A tyrosine on a helix, in a site rich in arginines, is the landmark of the surface bound here. The target is a DUF433 domain-containing protein from Halobacteriales, and the binder is a nanobody whose binding loops are called CDR1, CDR2 and CDR3. Every structure and binding effect described here is computed, not measured.

Target sequence: MSSVEVYGIVPGEESEIHDEPHIEGSRITVRYVYSQVEERGLRPESVADRYDLDLADVYAALTYYHRNPEVMGRVEKRRERLSEKAAEMTTLTPPHDRLRR

Starting nanobody: QLQLQESGPGLVKPSETLSLTCTVSGGSINDDTYSWGWIRQPPGKGLEWIGDILSFGYTNYNPSLENRVTISVDTSKNQFSLKLSSVTAADTAVYYCARMPLAKKTSLESVVRGQGTLVTVSS

Co-folded model of the target and the binder:
């Protein structure tokens, strides 16, 4: 599966730091930057200042996200699956009306 | 001054869930410039990163463990936790909680970690 390279972003397959695409030299993932800027509406400058990143790193992450929809789609599906699994563990109903045997 | 302390059962039966809590003192877990994580060291082996969580609930898991791991944070108690399901003898290890900077290039010397707690998986 090929991806579109973006300078300053390391794909997860090539990383010793994280299994997701992330900013070079940081544990900050592309997905996390996307969530802060585009989902929460934080300014890119604020995200950069918070994590001691160059503003260019923040824009590189956003660029990578939008240039690699198949890669990021797999990241999103994986995180959704893990979130659903955690929720199932907390909402299971015991059999026979007992919480614990 | 910042201290992290692991707590939880030291003995877990196979197929059950290992559950640990890390209590943070001398600082606030609600500092989103750090991630709060779990690492372990099986006997005679190196350190293995399990996963970590940011104060807003964003998690990152070791792919080899992700199907069995849940890390959560409770900012009101200044605590974060680890649950590892379906344990086997291979999960016997010393477990450490840790605070890890999110900035570039983190070394183990810059990580603040707890004293560690041995968890044994045994019948």
């Amino acid at each position: 599966m090929s991806s579109v390279e973006v300078y300053g972003i390391v794909p997860g397959e090539e990383s010793e730091i994280h299994d997701e695409p992330h900013i070079e030299g940081s544990r900050i993932t592309v997905r996390y930057v996307y969530s802060q800027v585009e989902e929460r509406g934080l300014r890119p400058e604020s995200v950069a200042d918070r994590y001691d990143l160059d503003l260019a790193d923040v824009y590189a992450a956003l660029t990578y996200y939008h240039r690699n929809p198949e890669v990021m789609g797999r990241v999103e599906k994986r995180r959704e699956r893990l979130s659903e699994k955690a929720a199932e563990m907390t909402t299971l109903t015991p059999p026979h009306d007992r919480l614990r045997r | 001054q910042l201290q992290l302390q692991e707590s939880g059962p030291g003995l877990v039966k196979p197929s059950e869930t290992l559950s640990l809590t890390c209590t943070v003192s001398g600082g606030s877990i609600n500092d989103d410039t750090y991630s709060w994580g779990w690492i372990r060291q099986p006997p005679g082996k190196g350190l293995e990163w399990i996963g970590d969580i940011l104060s807003f609930g964003y998690t990152n898991y070791n792919p080899s463990l992700e199907n069995r791991v849940t890390i959560s944070v409770d900012t009101s108690k200044n605590q974060f936790s680890l649950k590892l399901s379906s344990v086997t003898a291979a999960d016997t290890a010393v477990y450490y909680c840790a605070r890890m900077p999110l900035a570039k290039k983190t070394s183990l010397e810059s990580v603040v970690r707890g004293q560690g707690t041995l968890v044994t998986v045994s019948s």

Residues are numbered sequentially along each chain, not by an antibody scheme. Each step makes substitutions in the template, the best binder so far, and is compared with it. Substitutions carry forward only when the variant becomes the template.

## Step 1: CDR2

What's the predicted effect of p.Leu54Val, p.Tyr58Val and p.Tyr61Asp on binding?

Prediction: Negative. In the template, binder Leu54 and Tyr58 rest against target Tyr32, and binder Tyr61 against target Leu82. Tyr58 also hydrogen-bonds to target Thr29, Arg79 and the Tyr32 backbone. The variant has no reliable pose, plausibly because valine is short and its side chain cannot hydrogen-bond.

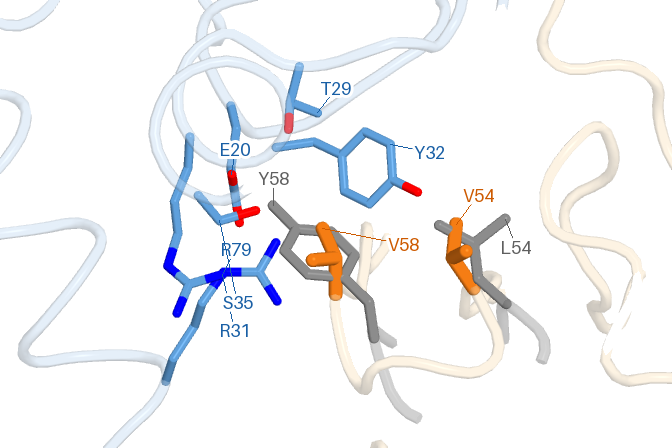
The p.Tyr58Val and p.Leu54Val sites, old side chains gray and new ones orange, with target residues including Thr29, Tyr32 and Arg79 in blue. Dashes in these pictures mark polar contacts in a single prediction; only those that persist from model to model count as bonds in the text.

## Step 2: CDR1 and CDR2

What is the expected affinity change with p.Ser35Pro, p.Leu54Phe and p.Asn60Thr?

Prediction: A decrease. Binder Ser35 only grazes target Arg27, whereas binder Asn60 hydrogen-bonds to target His18 and Arg79. Threonine may fail to bridge them, and proline may distort the strand. The variant cannot be placed with confidence, so the phenylalanine's fit is unknown.

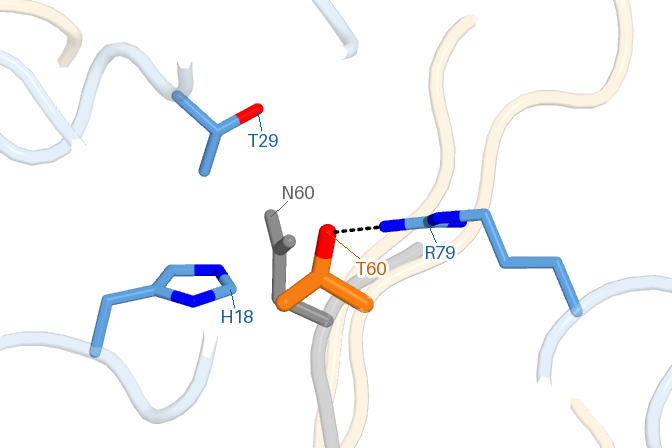
The p.Asn60Thr site with target His18, Thr29 and Arg79.

## Step 3: CDR2 and CDR3

What are p.Asp52Trp, p.Tyr58Gln and p.Leu102His predicted to do to affinity?

Prediction: Lower it. Tryptophan removes the charge that pairs binder Asp52 with target Arg27, and glutamine removes the ring lying on target Tyr32. Histidine brings polarity where binder Leu102 meets target Ile28 and Tyr51. Any of these could explain why no convincing complex emerges.

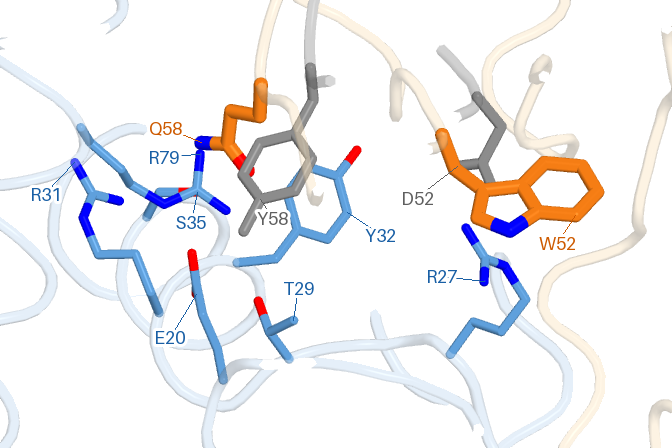
The p.Tyr58Gln and p.Asp52Trp sites with target Arg27, Tyr32 and Arg79.

## Step 4: CDR2 and CDR3

Are p.Leu54Phe, p.Phe56Glu and p.Ser110Asp expected to make the binder stickier?

Prediction: Yes, likely stickier, and this variant becomes the template. Binder Phe54 keeps leucine's contact with target Tyr32 and also reaches target Ile28. Where binder Phe56 merely brushes Tyr32, Glu56 lies against it and forms a hydrogen bond, for which a carboxylate and a tyrosine hydroxyl are well matched. Binder position 110 makes no lasting contact before or after, so the gain probably comes from CDR2. Elsewhere, binder Asn67 meets target Lys85, while binder Tyr58 loses its bond to the Tyr32 backbone.

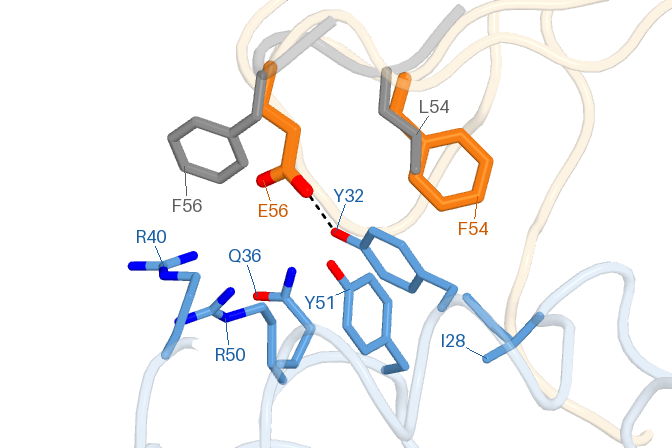
The p.Phe56Glu and p.Leu54Phe sites with target Ile28, Tyr32 and Gln36.

## Step 5: CDR2 and CDR3

Which direction does computed affinity move with p.Glu56Asn, p.Asn60Lys and p.Ala103Lys?

Prediction: Downward. Binder Asn56 loses the hydrogen bond to target Tyr32. Binder Lys60 still bonds to target His18 but not Arg79, which may repel it. The pose shifts, and binder Tyr58 and Thr59 lose their bonds to Arg79 too. New contacts, including binder Lys103 against target Tyr51 and Asp52, apparently do not compensate.

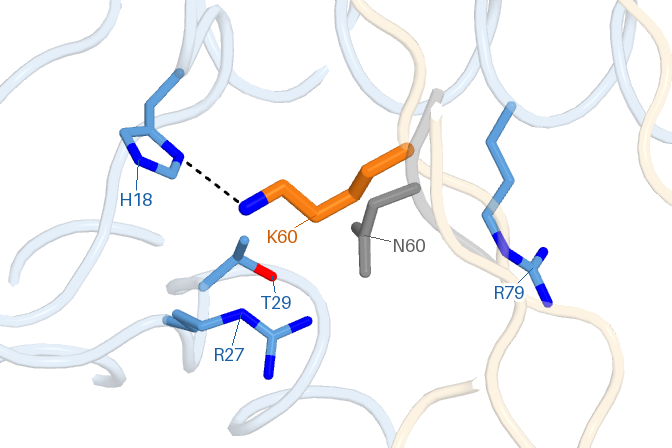
The p.Asn60Lys site with target His18, Thr29 and Arg79.

## Step 6: CDR1 and CDR2

What impact do p.Ser35Ala, p.Glu56Tyr and p.Tyr58Gly have on modelled binding strength?

Prediction: It decreases sharply. Glycine deletes the binder side chain that lies against target Arg31, Tyr32 and Arg79, while a bulky ring replaces the carboxylate bonded to Tyr32. No dependable pose remains, suggesting that the hold on these helices is gone.

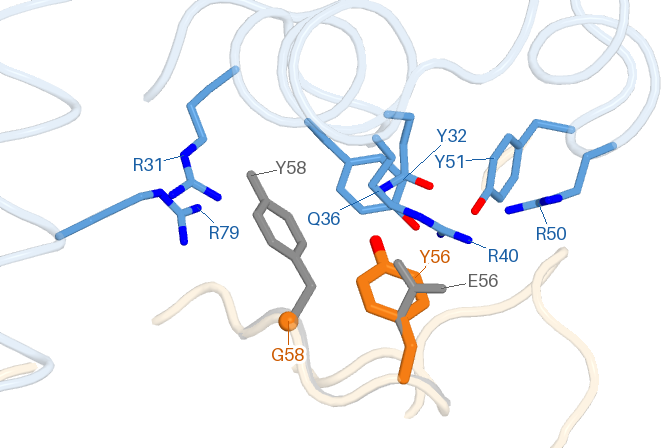
The p.Glu56Tyr and p.Tyr58Gly substitutions laid onto the template's pose, with target Arg31, Tyr32 and Arg79.

## Step 7: All three loops

What's the predicted effect of p.Asp32Arg, p.Tyr58Thr and p.Leu102Trp on binding?

Prediction: Negative, strongly so. The variant's placement is uncertain, but there are several suspects. Binder Arg32 would put a positive charge beside target Arg50, threonine lacks tyrosine's reach, and tryptophan may crowd the space leucine fills against target Arg27, Ile28 and Tyr51.

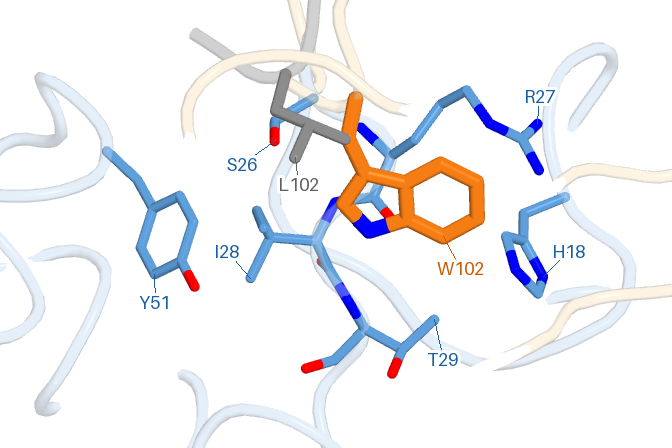
The p.Leu102Trp substitution laid onto the template's pose, with target Arg27, Ile28 and Tyr51.

## Step 8: CDR1 and CDR2

What affinity change is expected for p.Ser35Asp, p.Tyr58Ser and p.Asn60Asp?

Prediction: A large decrease. Aspartates near target Arg27 and Arg79 look complementary, yet no clear binding mode results. Burying their charges may cost more than pairing returns, or losing the ring of binder Tyr58 may be enough in itself.

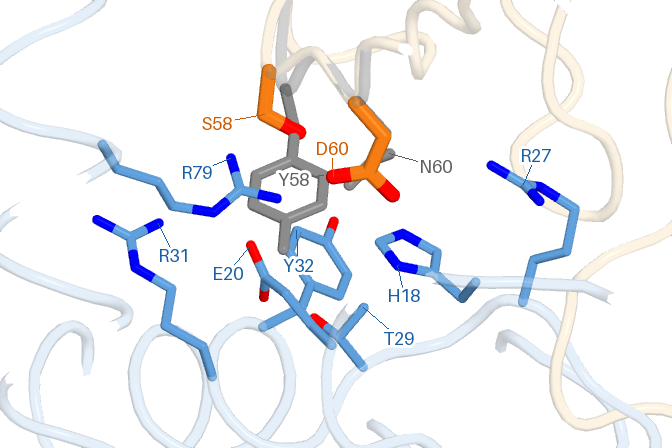
The p.Asn60Asp and p.Tyr58Ser substitutions laid onto the template's pose, with target His18, Thr29 and Arg79.

## Step 9: CDR1 and CDR2

What do p.Asp32Gly, p.Asn60Tyr and p.Tyr61Asp do to predicted affinity?

Prediction: They lower it greatly. Glycine removes the side chain touching target Arg50, and tyrosine may be too large for the place of binder Asn60 between target His18 and Arg79. Binder Tyr61 only skims target Asp19 and Arg78, but an aspartate could be repelled by Asp19. No trustworthy pose is available to check this.

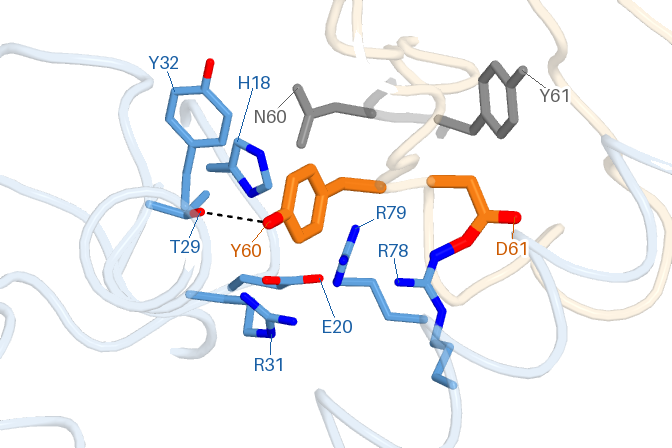
The p.Asn60Tyr and p.Tyr61Asp sites with target His18, Arg78 and Arg79.

## Step 10: CDR3

Are p.Leu102Ala, p.Ala103Tyr and p.Lys104Arg predicted to make the binder stickier?

Prediction: No, likely far less sticky. Alanine offers less surface than leucine to target Ile28 and Tyr51, while tyrosine adds bulk near target Gly25. Arginine keeps the charge that pairs binder Lys104 with target Asp54 and Asp57, so altered packing seems the likelier cause, though the complex is unresolved.

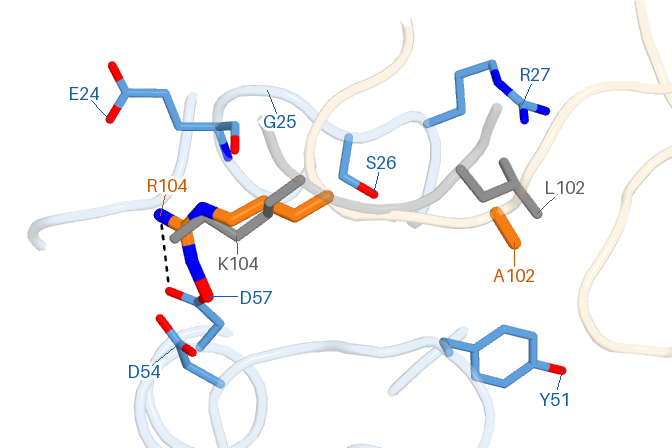
The p.Lys104Arg and p.Leu102Ala sites with target Tyr51, Asp54 and Asp57.

## Step 11: CDR3

Which way does modelled affinity move with p.Met100Pro, p.Lys104Arg and p.Lys105Pro?

Prediction: Upward, by a lot, and this variant becomes the template. Binder Met100 and Lys105 have no stable target contacts, but in the variant's shifted pose Pro105 nestles against target Ile17, Gly25 and Ser26. Binder Pro100 and Arg104 only brush target Arg27, and the salt bridges of Lys104 are gone.

The backbone of binder Leu102 moves its hydrogen bond from target Ser26 to Arg27. The backbones of binder Pro101 and Ala103 gain bonds to Arg27 and Ser26, respectively. Proline restricts backbone motion, so the new prolines may hold CDR3 in a shape that matches this target loop, although no substitution is tested alone.

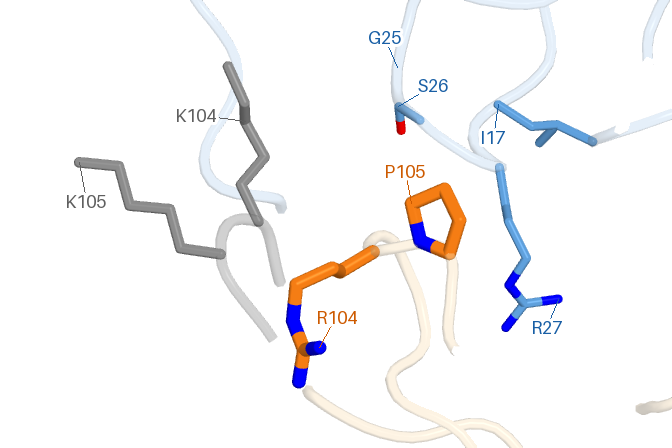
The p.Lys104Arg and p.Lys105Pro sites, the old binder laid onto the new pose, with target Ile17, Gly25, Ser26 and Arg27.

## Step 12: CDR2 and CDR3

How do p.Tyr61Asp, p.Arg104Gln and p.Pro105Tyr affect computed binding strength?

Prediction: It decreases steeply. Binder Tyr61 and Arg104 make only glancing contacts in the template, which points suspicion at the loss of Pro105. Tyrosine frees the backbone and may not fit against target Gly25 and Ser26, but there is no firm pose to confirm it.

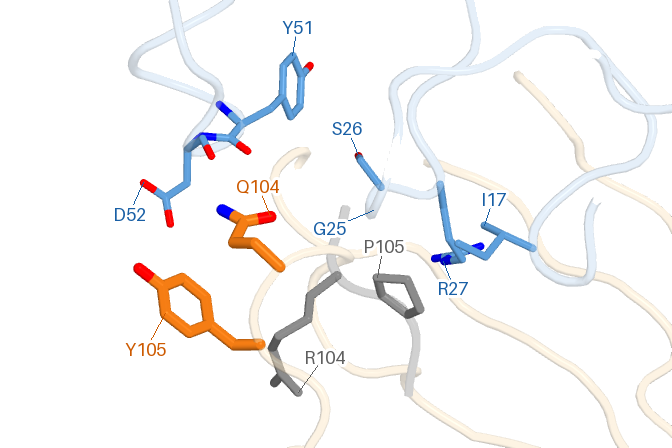
The p.Pro105Tyr and p.Arg104Gln substitutions laid onto the template's pose, with target Ile17, Gly25 and Arg27.

## Step 13: CDR1 and CDR2

What's the modelled effect of p.Asp32Leu, p.Glu56Leu and p.Asn60Asp on binding, in brief?

Prediction: Strongly negative. Leucines can form neither the salt bridge from binder Asp32 to target Arg50 nor the hydrogen bond from binder Glu56 to target Tyr32. Aspartate also lacks the hydrogen-bond donor of binder Asn60. These polar losses probably explain the lack of a credible pose.

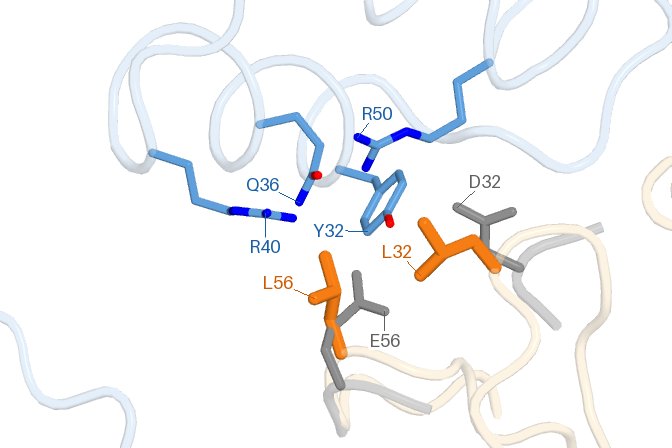
The p.Glu56Leu and p.Asp32Leu substitutions laid onto the template's pose, with target Tyr32 and Arg50.

## Step 14: CDR2 and CDR3

What is the expected affinity change with p.Glu56Tyr, p.Tyr58Thr and p.Pro101Gln?

Prediction: A large decrease. The CDR2 substitutions replace side chains fitted to target Tyr32. Binder Pro101 bonds to target Arg27 through its backbone, which glutamine could also do, though perhaps from a looser loop. The variant finds no well-defined position.

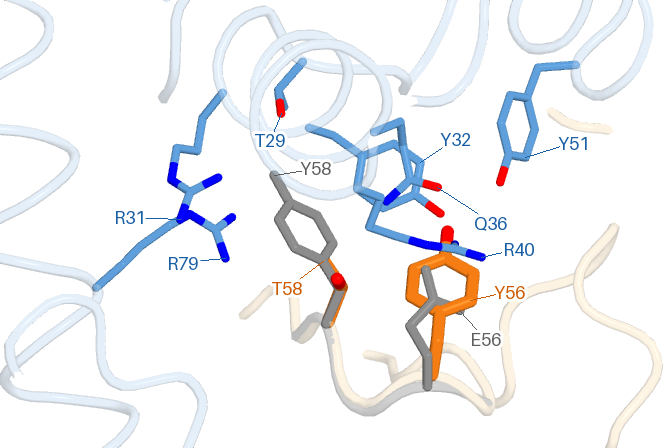
The p.Tyr58Thr and p.Glu56Tyr substitutions laid onto the template's pose, with target Thr29, Tyr32 and Arg79.

## Step 15: All three loops

What do p.Ser35Asn, p.Tyr58Phe and p.Arg104Gly do to computed affinity?

Prediction: They lower it sharply. Phenylalanine keeps the ring of binder Tyr58 but lacks its hydroxyl for bonding to target Thr29 and Arg79. Asparagine may disturb the bond that binder Ser35 now makes to target Arg27, and glycine may slacken CDR3. With the pose in doubt too, the hydroxyl cannot take sole blame.

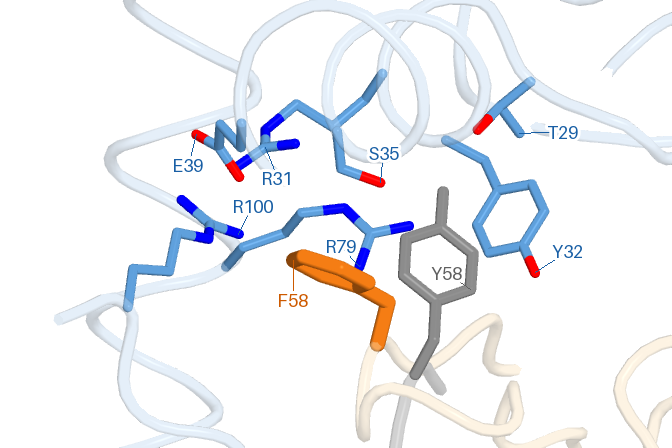
The p.Tyr58Phe site with target Thr29, Tyr32 and Arg79.

## Step 16: CDR1 and CDR2

Are p.Ser35Leu, p.Tyr58Arg and p.Thr59Ile expected to make the binder stickier?

Prediction: No, likely much less sticky. Leucine cannot replace serine's hydrogen bond to target Arg27, and binder Arg58 would face a like charge in target Arg79. Binder Thr59 bonds to Arg79 through its backbone, so isoleucine's role is unclear. The variant has no settled pose.

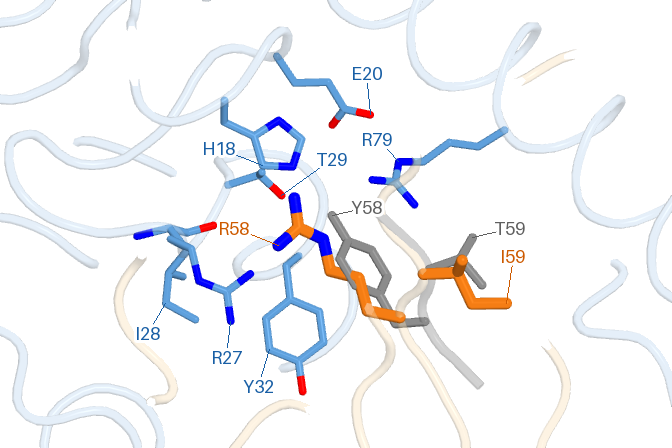
The p.Tyr58Arg and p.Thr59Ile substitutions laid onto the template's pose, with target Thr29, Tyr32 and Arg79.

## Step 17: CDR2 and CDR3

Which direction does predicted affinity take with p.Phe54Asn, p.Pro100Ile and p.Pro105Phe?

Prediction: Steeply downward. Binder Asn54 trades packing against target Tyr32 for a hydrogen bond, while binder Glu56 loses its bond to that tyrosine and binder Tyr58 its bond to target Thr29. Binder Ile100, like proline, hardly meets target Arg27. Binder Phe105 touches target Ile17 and Arg27 but leaves Gly25 and Ser26. New backbone bonds appear elsewhere, but seemingly do not offset these losses.

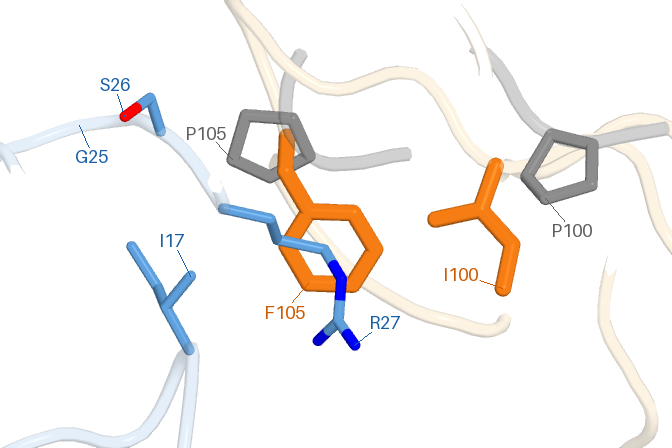
The p.Pro105Phe and p.Pro100Ile sites with target Ile17, Gly25, Ser26 and Arg27.

## Step 18: CDR1 and CDR3

What impact do p.Asp32Glu, p.Ala103Gln and p.Pro105His have on expected binding strength?

Prediction: It decreases greatly. Binder Glu32 keeps the salt bridge to target Arg50. Binder Gln103, however, loses alanine's backbone bonds to target Ser26 and Arg27 and its packing against Ile28, perhaps because it is too large to sit close. Binder His105 still touches target Ile17 and gains a backbone bond to Gly25, so the contacts only partly explain the size of the drop.

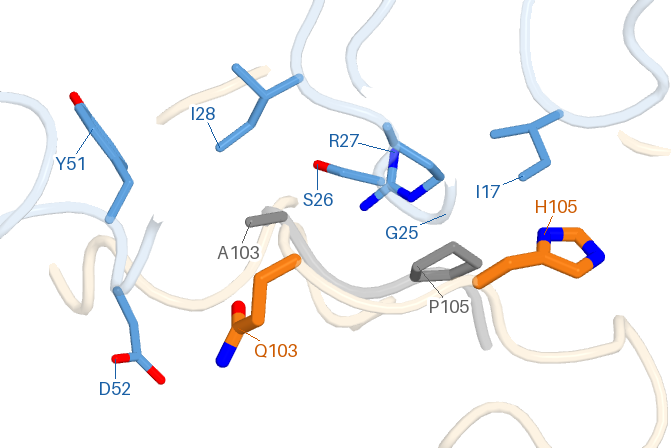
The p.Ala103Gln and p.Pro105His sites with target Ile17, Ser26, Arg27 and Ile28.

## Step 19: CDR2 and CDR3

What's the computed effect of p.Phe54Asn, p.Glu56Phe and p.Pro100Ile on binding?

Prediction: Negative, by a wide margin. The ring at binder position 54 and the polar group at 56 effectively trade places, which may suit target Tyr32 poorly. Isoleucine may also relax CDR3. No reliable complex is obtained.

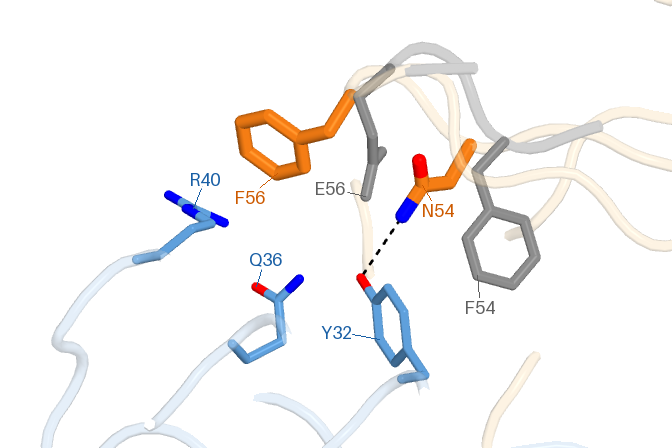
The p.Glu56Phe and p.Phe54Asn sites with target Tyr32, Gln36 and Arg40.

## Which design comes out best?

The step 11 variant is predicted to bind far better than the start, with a confidently modelled interface. It carries p.Leu54Phe, p.Phe56Glu, p.Met100Pro, p.Lys104Arg, p.Lys105Pro and p.Ser110Asp.

Final nanobody: QLQLQESGPGLVKPSETLSLTCTVSGGSINDDTYSWGWIRQPPGKGLEWIGDIFSEGYTNYNPSLENRVTISVDTSKNQFSLKLSSVTAADTAVYYCARPPLARPTSLEDVVRGQGTLVTVSS

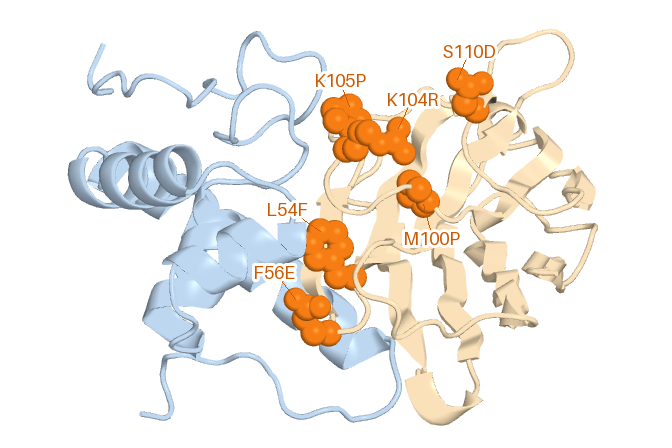
The whole final complex, target pale blue and binder pale orange, with side chains that differ from the start as orange spheres.

## What does this target want from a binder?

Because substitutions come in groups, each preference is an inference. Around target Tyr32, the predictions favor a hydrophobic ring at binder position 54, glutamate at 56 and tyrosine at 58, which also bonds to target Thr29 and Arg79. A compact amide at binder position 60 links target His18 and Arg79. Acids at binder positions 32 and 52 pair with target Arg50 and Arg27, respectively, and binder Ser35 offers Arg27 a small polar partner.

Along target Gly25 to Ile28, the predictions favor a proline-rich CDR3 that bonds through its backbone: prolines at binder positions 100, 101 and 105, leucine at 102 against target Tyr51, and a small alanine at 103. This arrangement does without salt bridges from position 104.

The predictions disfavor variants that replace binder Tyr58 or Asn60, put bulk at 103 or 105, remove the acids at 32 and 56, or bring positive charge up against target Arg50 or Arg79.